The target was the pilus assembly protein PilZ from a Gammaproteobacteria bacterium.

Target sequence: MAISVKPGILPYHISDRATLYRSYMPYLKYGGLFVEIDKPYQLGDEIFLLLTLIDEPEKIPIAGEIVWVTPVNAQNNHKAGIGIHFTDNNEFMVTLREKIARYIQEIDASSLTQTM

Starting nanobody, numbered sequentially rather than by an antibody scheme: QVQLQESGGGLVQPGGSLRLSCAASGLTDSTPVMGWFRQAPGKEREFVAMILRSVGSTDYADSVKGRFTISRDNGKNTVYLQMDSLKPEDTAVYYCAAGGPPGYSPYDEDHVDSWGQGTQVTVSS

Modelled complex:
């Protein structure tokens, strides 16, 4: 469902650790994620991300706020997408951030260091 | 095109303070990160500080935490680097940087789209 004027559910699949590394933003309070998407969102929009993470068995519901938008045809070949700032810090989100950190540490051990 | 203009560099004694400014033009929603890097003589350019324009979240290199503070103006087109308790090791050319989302590693120059020309900071007795 395309939601242009009110919060909606955005399903998103991160299928591998390299994509997770490229997308995850640990320096945001409670964390954040860059989502490659070309739908119309605006700064400050609330969003509910339903994340399928690699081989995790359950989809992960994440409440967030859009903190940047990269439009189609952005300069320097940046991918179109949105930066989502996670807005909750409940037990599930703490566990998620720890899990993401472990996936990313495994990438460093395998010498994958690509950004953007 | 994004253009960055630094100011505020100079000569200062150890323990002193300086405030660097970076005025930006041409910023868009695709340029969410601004920050500072520095390059000391004979060394590679290194990350100093970053700020996300929309929410004001910041991060710092370990070597400057507690001494340097990055901030922005209300219009989010100018960033500042307040440098306190300066040491000779802080002597470097300081570059303003602007770019897209840095992913996991904000310390990597790969996400920087635009650089300023640099401003010299010299900490010397």
């Amino acid at each position: 469902m395309a939601i242009s004027v009110k919060p909606g559910i955005l399903p998103y699949h991160i299928s591998d650790r390299a994509t997770l590394y490229r997308s995850y933003m640990p320096y945001l309070k409670y964390g954040g994620l860059f989502v490659e998407i070309d739908k119309p969102y605006q700064l400050g929009d609330e969003i509910f991300l339903l994340l399928t993470l690699i081989d995790e068995p359950e989809k992960i519901p994440i409440a967030g706020e859009i903190v940047w938008v990269t439009p189609v045809n952005a300069q320097n070949n940046h991918k179109a997408g949105i930066g989502i700032h996670f807005t909750d810090n409940n037990e599930f989100m703490v566990t998620l951030r720890e899990k993401i950190a472990r996936y990313i540490q495994e990438i460093d051990a395998s010498s994958l260091t690509q950004t953007m | 095109q994004v253009q960055l203009q630094e100011s505020g560099g100079g000569l200062v004694q150890p323990g002193g303070s300086l405030r660097l400014s970076c005025a930006a033009s041409g910023l868009t929603d695709s340029t969410p990160v601004m920050g500072w890097f520095r390059q000391a003589p004979g060394k590679e350019r290194e990350f100093v500080a970053m700020i996300l324009r929309s929410v004001g979240s910041t991060d710092y290199a370990d070597s400057v935490k507690g001494r340097f503070t990055i901030s922005r103006d209300n219009g989010k087109n100018t960033v500042y680097l307040q440098m306190d308790s300066l040491k000779p090791e802080d002597t470097a050319v300081y570059y303003c940087a602007a770019g897209g989302p840095p992913g996991y590693s904000p310390y990597d120059e790969d996400h920087v789209d635009s650089w300023g020309q640099g401003t010299q900071v010299t900490v010397s007795s």

All structures and outcomes here were computed, and none was checked by experiment.

Trial 1, G100H/Y104F in the binder's CDR3, was predicted to weaken binding. G100 had only grazed target H78, while Y104 had hydrogen-bonded backbone to backbone with target Y21 and Y24 and packed against them, P26 and I104. The variant could not be placed reliably, so the cause was unclear.

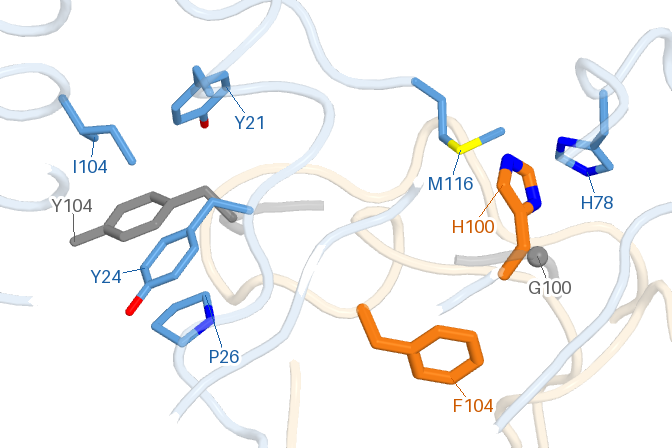
G100H/Y104F overlaid on the earlier pose near target Y21, Y24 and H78, with old side chains gray, new ones orange and target residues blue. Only one of the repeated predictions is pictured each time, with dashes for its possible hydrogen bonds; the discussion ignores those that don't recur across predictions.

Trial 2 tried Y104F/P106G on the starting design, and predicted affinity was lower. Binder P106 had rested against target Y27. Glycine removes that ring and loosens the backbone, but no dependable pose emerged to show whether this mattered.

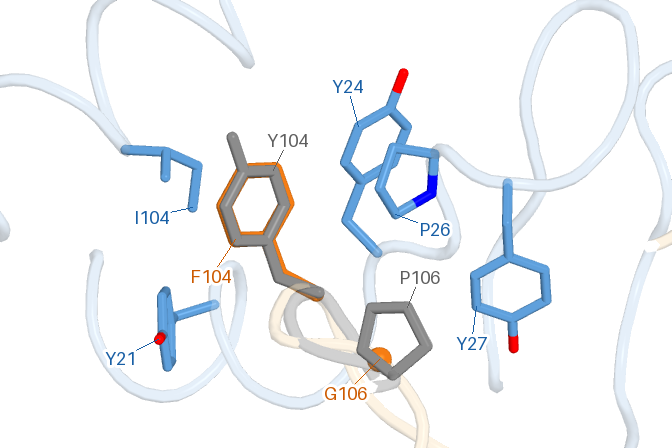
Y104F/P106G beside target Y21, Y24 and Y27.

In trial 3, G100H/Y107F was predicted to stabilize the complex. Histidine packed against target T70 and H78, plausibly filling space that glycine had left empty. Binder residue 107 made no steady contact in either form. The backbone hydrogen bond to target Y27 passed from binder G103 to P102, while P101 left target F34 and P106 left Y27. This became the best design so far. Since G100H had also appeared in trial 1, its effect seemed to depend on its company.

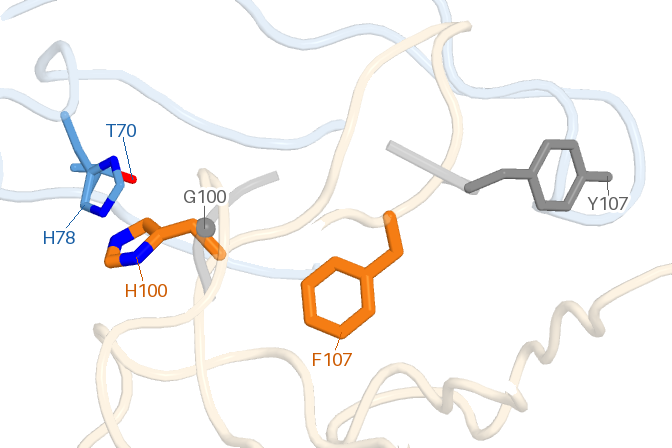
G100H/Y107F with target T70 and H78.

Trial 4, S54V/S57E/P102F, was expected to hurt badly. In CDR2, S54 had hydrogen-bonded to the backbone of target V67, which valine, lacking a hydroxyl, could not do. Binder F102 packed against target H78 instead of Y27, and the bond to Y27 returned to G103. The new packing of binder E57 on target L28 apparently did not compensate.

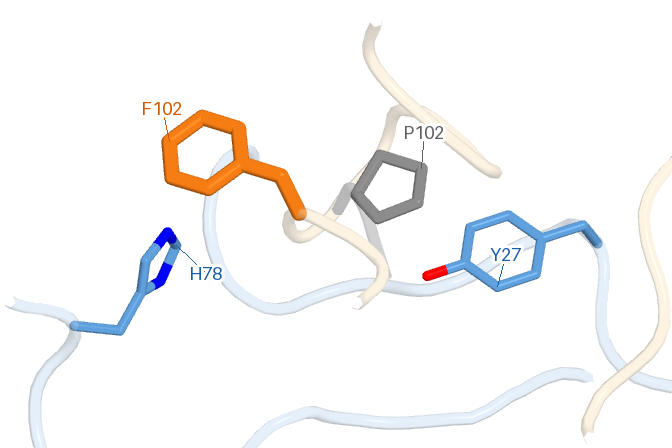
P102F with target Y27 and H78.

With L52I/G103M in trial 5, predicted affinity fell sharply. Binder L52 had packed against target W68, and G103 had lain close along the target stretch from Y21 to Y27. Methionine may have been too large there, though the pose was too uncertain to tell.

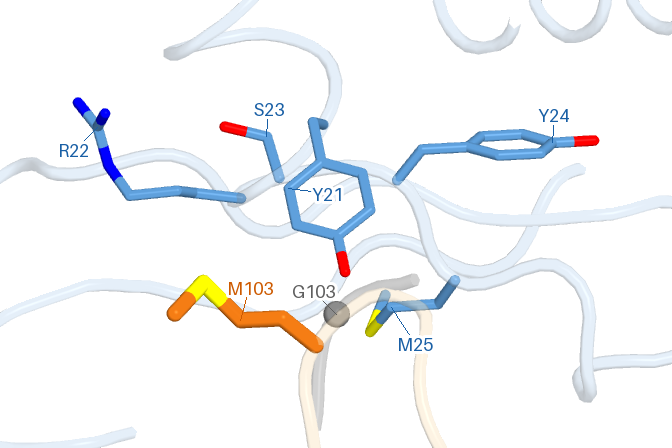
G103M beside target residues Y21 through M25.

Trial 6 made S54D/D59E/Y104F, which was predicted to be strongly deleterious. No convincing complex was found. Aspartate normally cannot donate a hydrogen bond as serine does, so it may have suited the backbone of target V67 poorly. Binder D59 had only brushed target Y27.

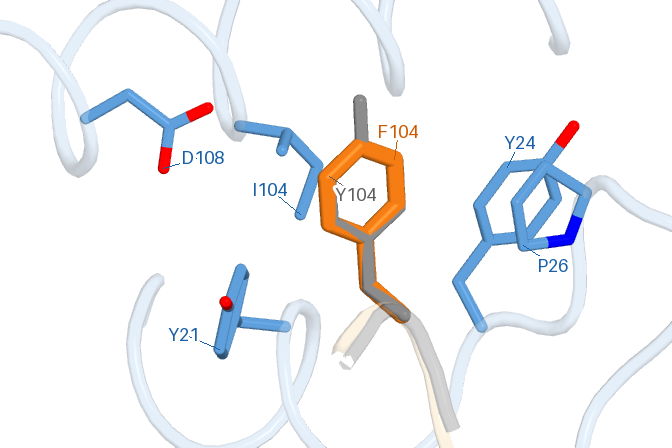
Y104F near target Y21, Y24, P26 and I104.

The V55L/P102F variant of trial 7 was predicted to bind more weakly. Binder V55 had packed against target V67, whereas leucine merely skimmed L28. F102 moved from target Y27 to R22 and F34. Binder G103 gained backbone bonds to target R22 and Y27, but D113 lost its bond to target N76, suggesting that the bulky ring had rearranged CDR3.

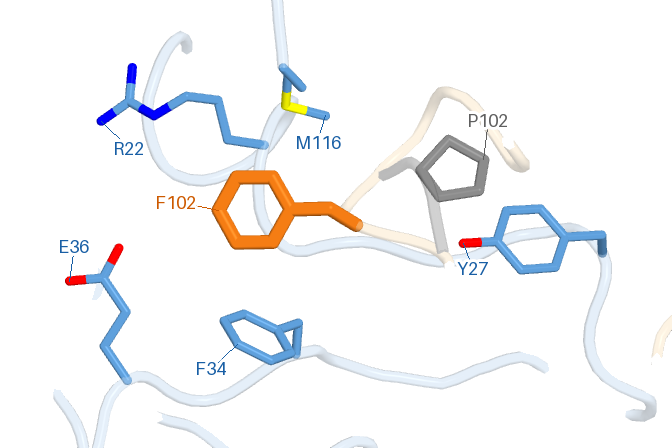
P102F among target R22, Y27 and F34.

In trial 8, L52W/H100N was predicted to destabilize the complex greatly. Tryptophan may have crowded target W68, where leucine had fitted, and asparagine offered less surface than histidine to target T70 and H78. Without a trustworthy pose, both ideas remained guesses.

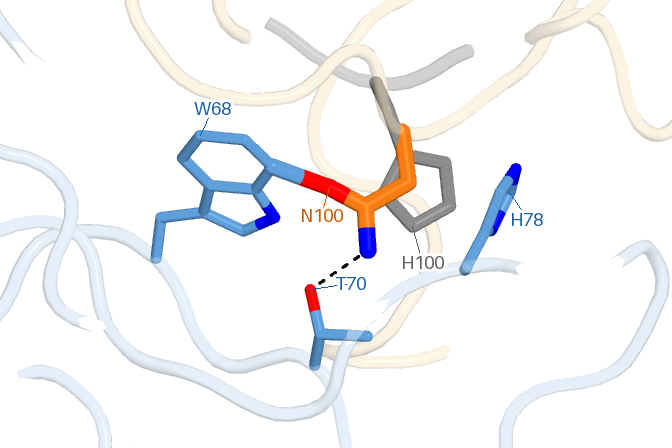
H100N near target W68, T70 and H78.

Trial 9 introduced P102Y/Y104W, and predicted affinity was much lower. W104 kept the backbone bonds to target Y21 and Y24 and packed much as tyrosine had. Binder Y102 exchanged target Y27 for R22, and M50 also lost Y27, although G103 and P106 gained contacts. As the third trial to pair an aromatic residue at 102 with a setback, it cast suspicion on bulk there.

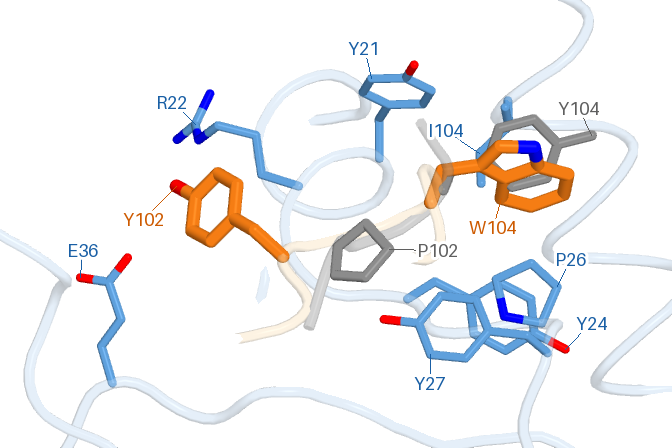
P102Y/Y104W with target Y21, R22, Y24 and Y27.

For trial 10, H100S/G103Y was expected to hurt considerably. The binding mode was unresolved. Serine probably could not replace histidine's packing on target T70 and H78, and tyrosine, like methionine earlier, may have lacked room at binder position 103.

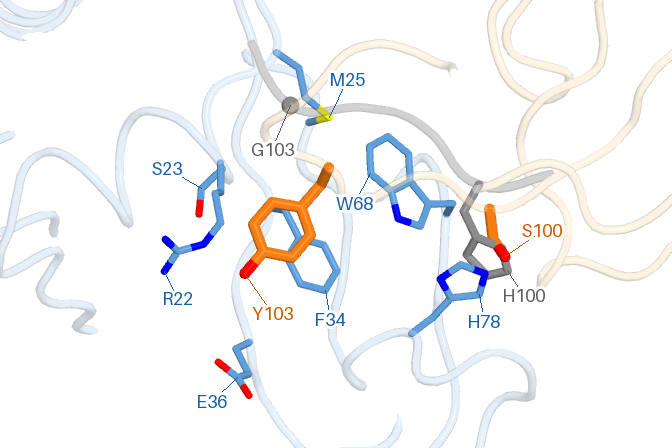
H100S/G103Y overlaid on the earlier pose near target R22, M25, W68 and H78.

Trial 11, L52I/P102G/Y104F, was predicted to bind more tightly. Binder residue 52 shifted from target W68 to L28. F104 kept the backbone bonds and aromatic packing, so the tyrosine hydroxyl appeared dispensable. G102 touched the target only lightly, but its neighbors engaged: P101 packed on target M25, while G103 bonded to Y27 and P106 packed against it. Glycine may have let the loop settle, since L52I and Y104F had not helped in other combinations. All three changes were carried forward.

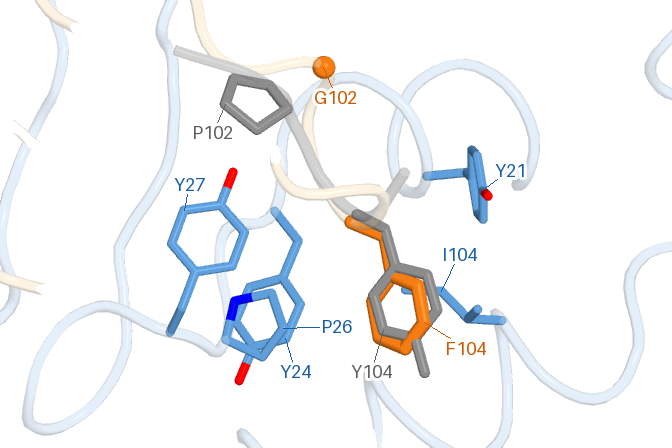
P102G/Y104F beside target Y21, Y24, P26 and Y27.

S54T/S57T/F104A, in trial 12, was predicted to be highly deleterious. T54 kept the bond to target V67 and added packing, while T57 drew back from target L28. A104 touched only target Y21, losing the backbone bonds and the rest of the ring's packing. Binder M50 and D59 also left target Y27, and H100 lost a hydrogen bond to T70. The missing ring was the likeliest cause, perhaps because it had anchored the loop.

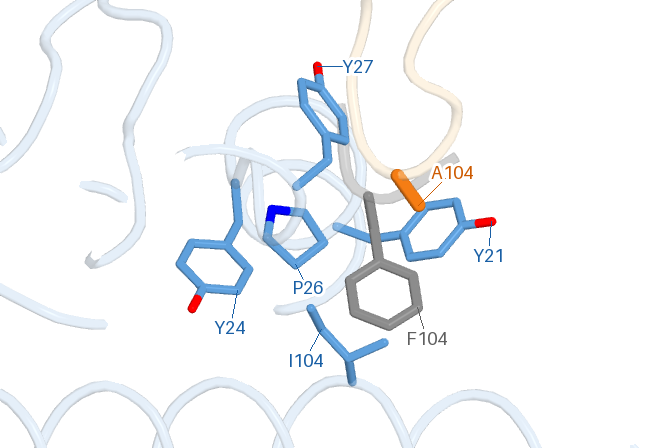
F104A with target Y21, Y24, P26 and I104.

Trial 13 tested H100K/V112L, and the variant was predicted to bind far more weakly. By then H100 both packed against and hydrogen-bonded to target T70 and H78, and the backbone of V112 bonded to target N76. A flexible, charged lysine would be a poor mimic of the imidazole ring, although no reliable pose confirmed this.

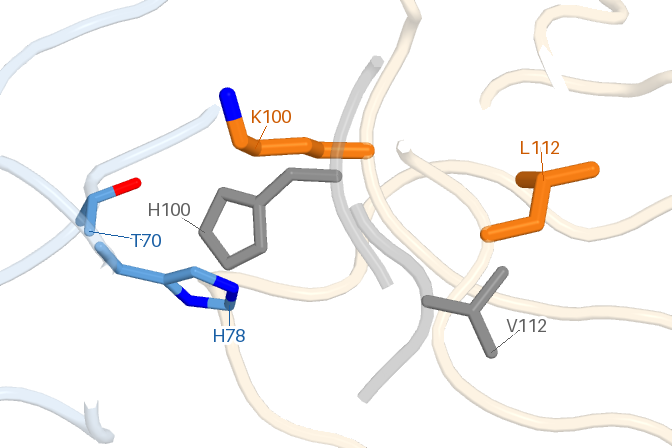
H100K/V112L near target T70 and H78.

In trial 14, V55I/P106G was predicted to be beneficial. Isoleucine kept valine's contact with target V67 and reached H85 as well. Unlike leucine in trial 7, it retained valine's branching next to the backbone, which may explain the fit. G106 largely released target Y27, while binder S105 gained packing on target Y21. Binder H111 and V112 lost their contacts with target H78 and N76, respectively. This became the best design so far.

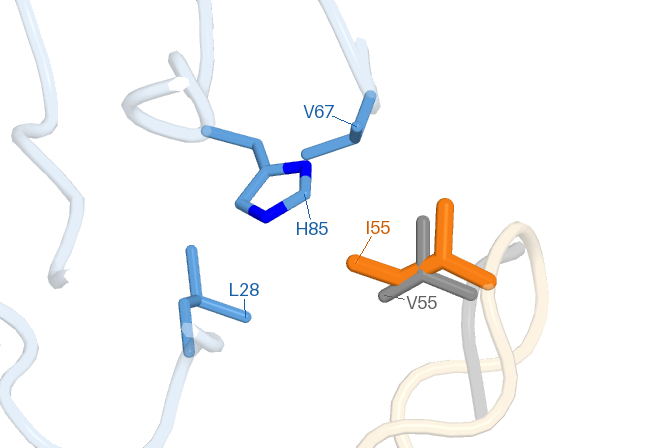
V55I with target L28, V67 and H85.

Trial 15, T58W/P101L/F104I, was predicted to destabilize the complex severely. Binder T58 had scarcely met target Y27, but P101 had packed against target M25, Y27 and W68, and F104 against Y21, Y24, P26 and I104. Replacing both rings may have undone the loop's fit, but the variant had no well-defined pose.

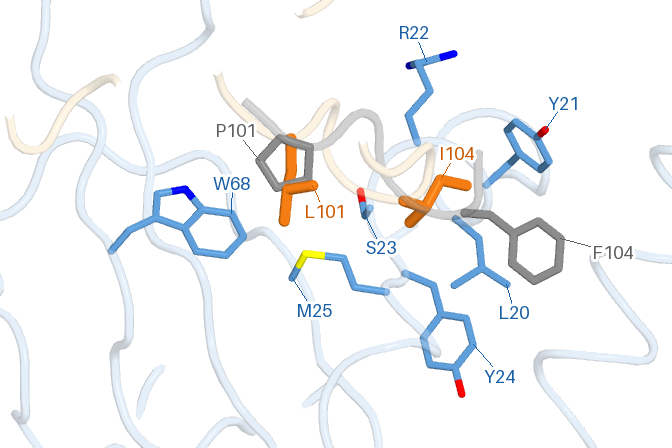
P101L/F104I overlaid on the earlier pose near target Y21, Y24, M25 and W68.

The best design overall came from trial 14 and carried L52I/V55I/G100H/P102G/Y104F/P106G/Y107F. Its interface was modelled with confidence, and it was predicted to bind far more tightly than the start.

Final sequence: QVQLQESGGGLVQPGGSLRLSCAASGLTDSTPVMGWFRQAPGKEREFVAMIIRSIGSTDYADSVKGRFTISRDNGKNTVYLQMDSLKPEDTAVYYCAAGHPGGFSGFDEDHVDSWGQGTQVTVSS

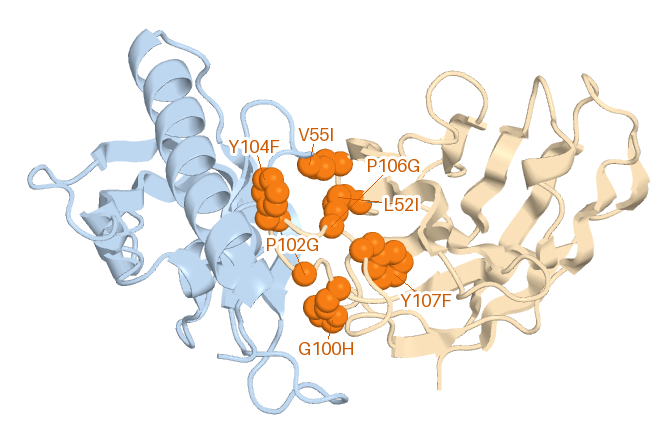
The final complex, with the target pale blue, the binder pale orange and side chains that differ from the start as orange spheres.

No trial isolated one change, so the lessons were inferences. In CDR3, the predictions favored an aromatic ring at 104, with its backbone paired to target Y21 and Y24, and histidine at 100 against target T70 and H78. They favored keeping P101 against target M25, Y27 and W68, glycine at 102 and 103, and D113 bonded to target N76 and H78. In CDR2, they favored isoleucine at 52 against target L28, isoleucine at 55 against V67 and H85, and a hydroxyl at 54 for the backbone of V67. They disfavored combinations that put bulk at binder positions 102 or 103, replaced H100, or removed the ring at 104 or the hydroxyl at 54.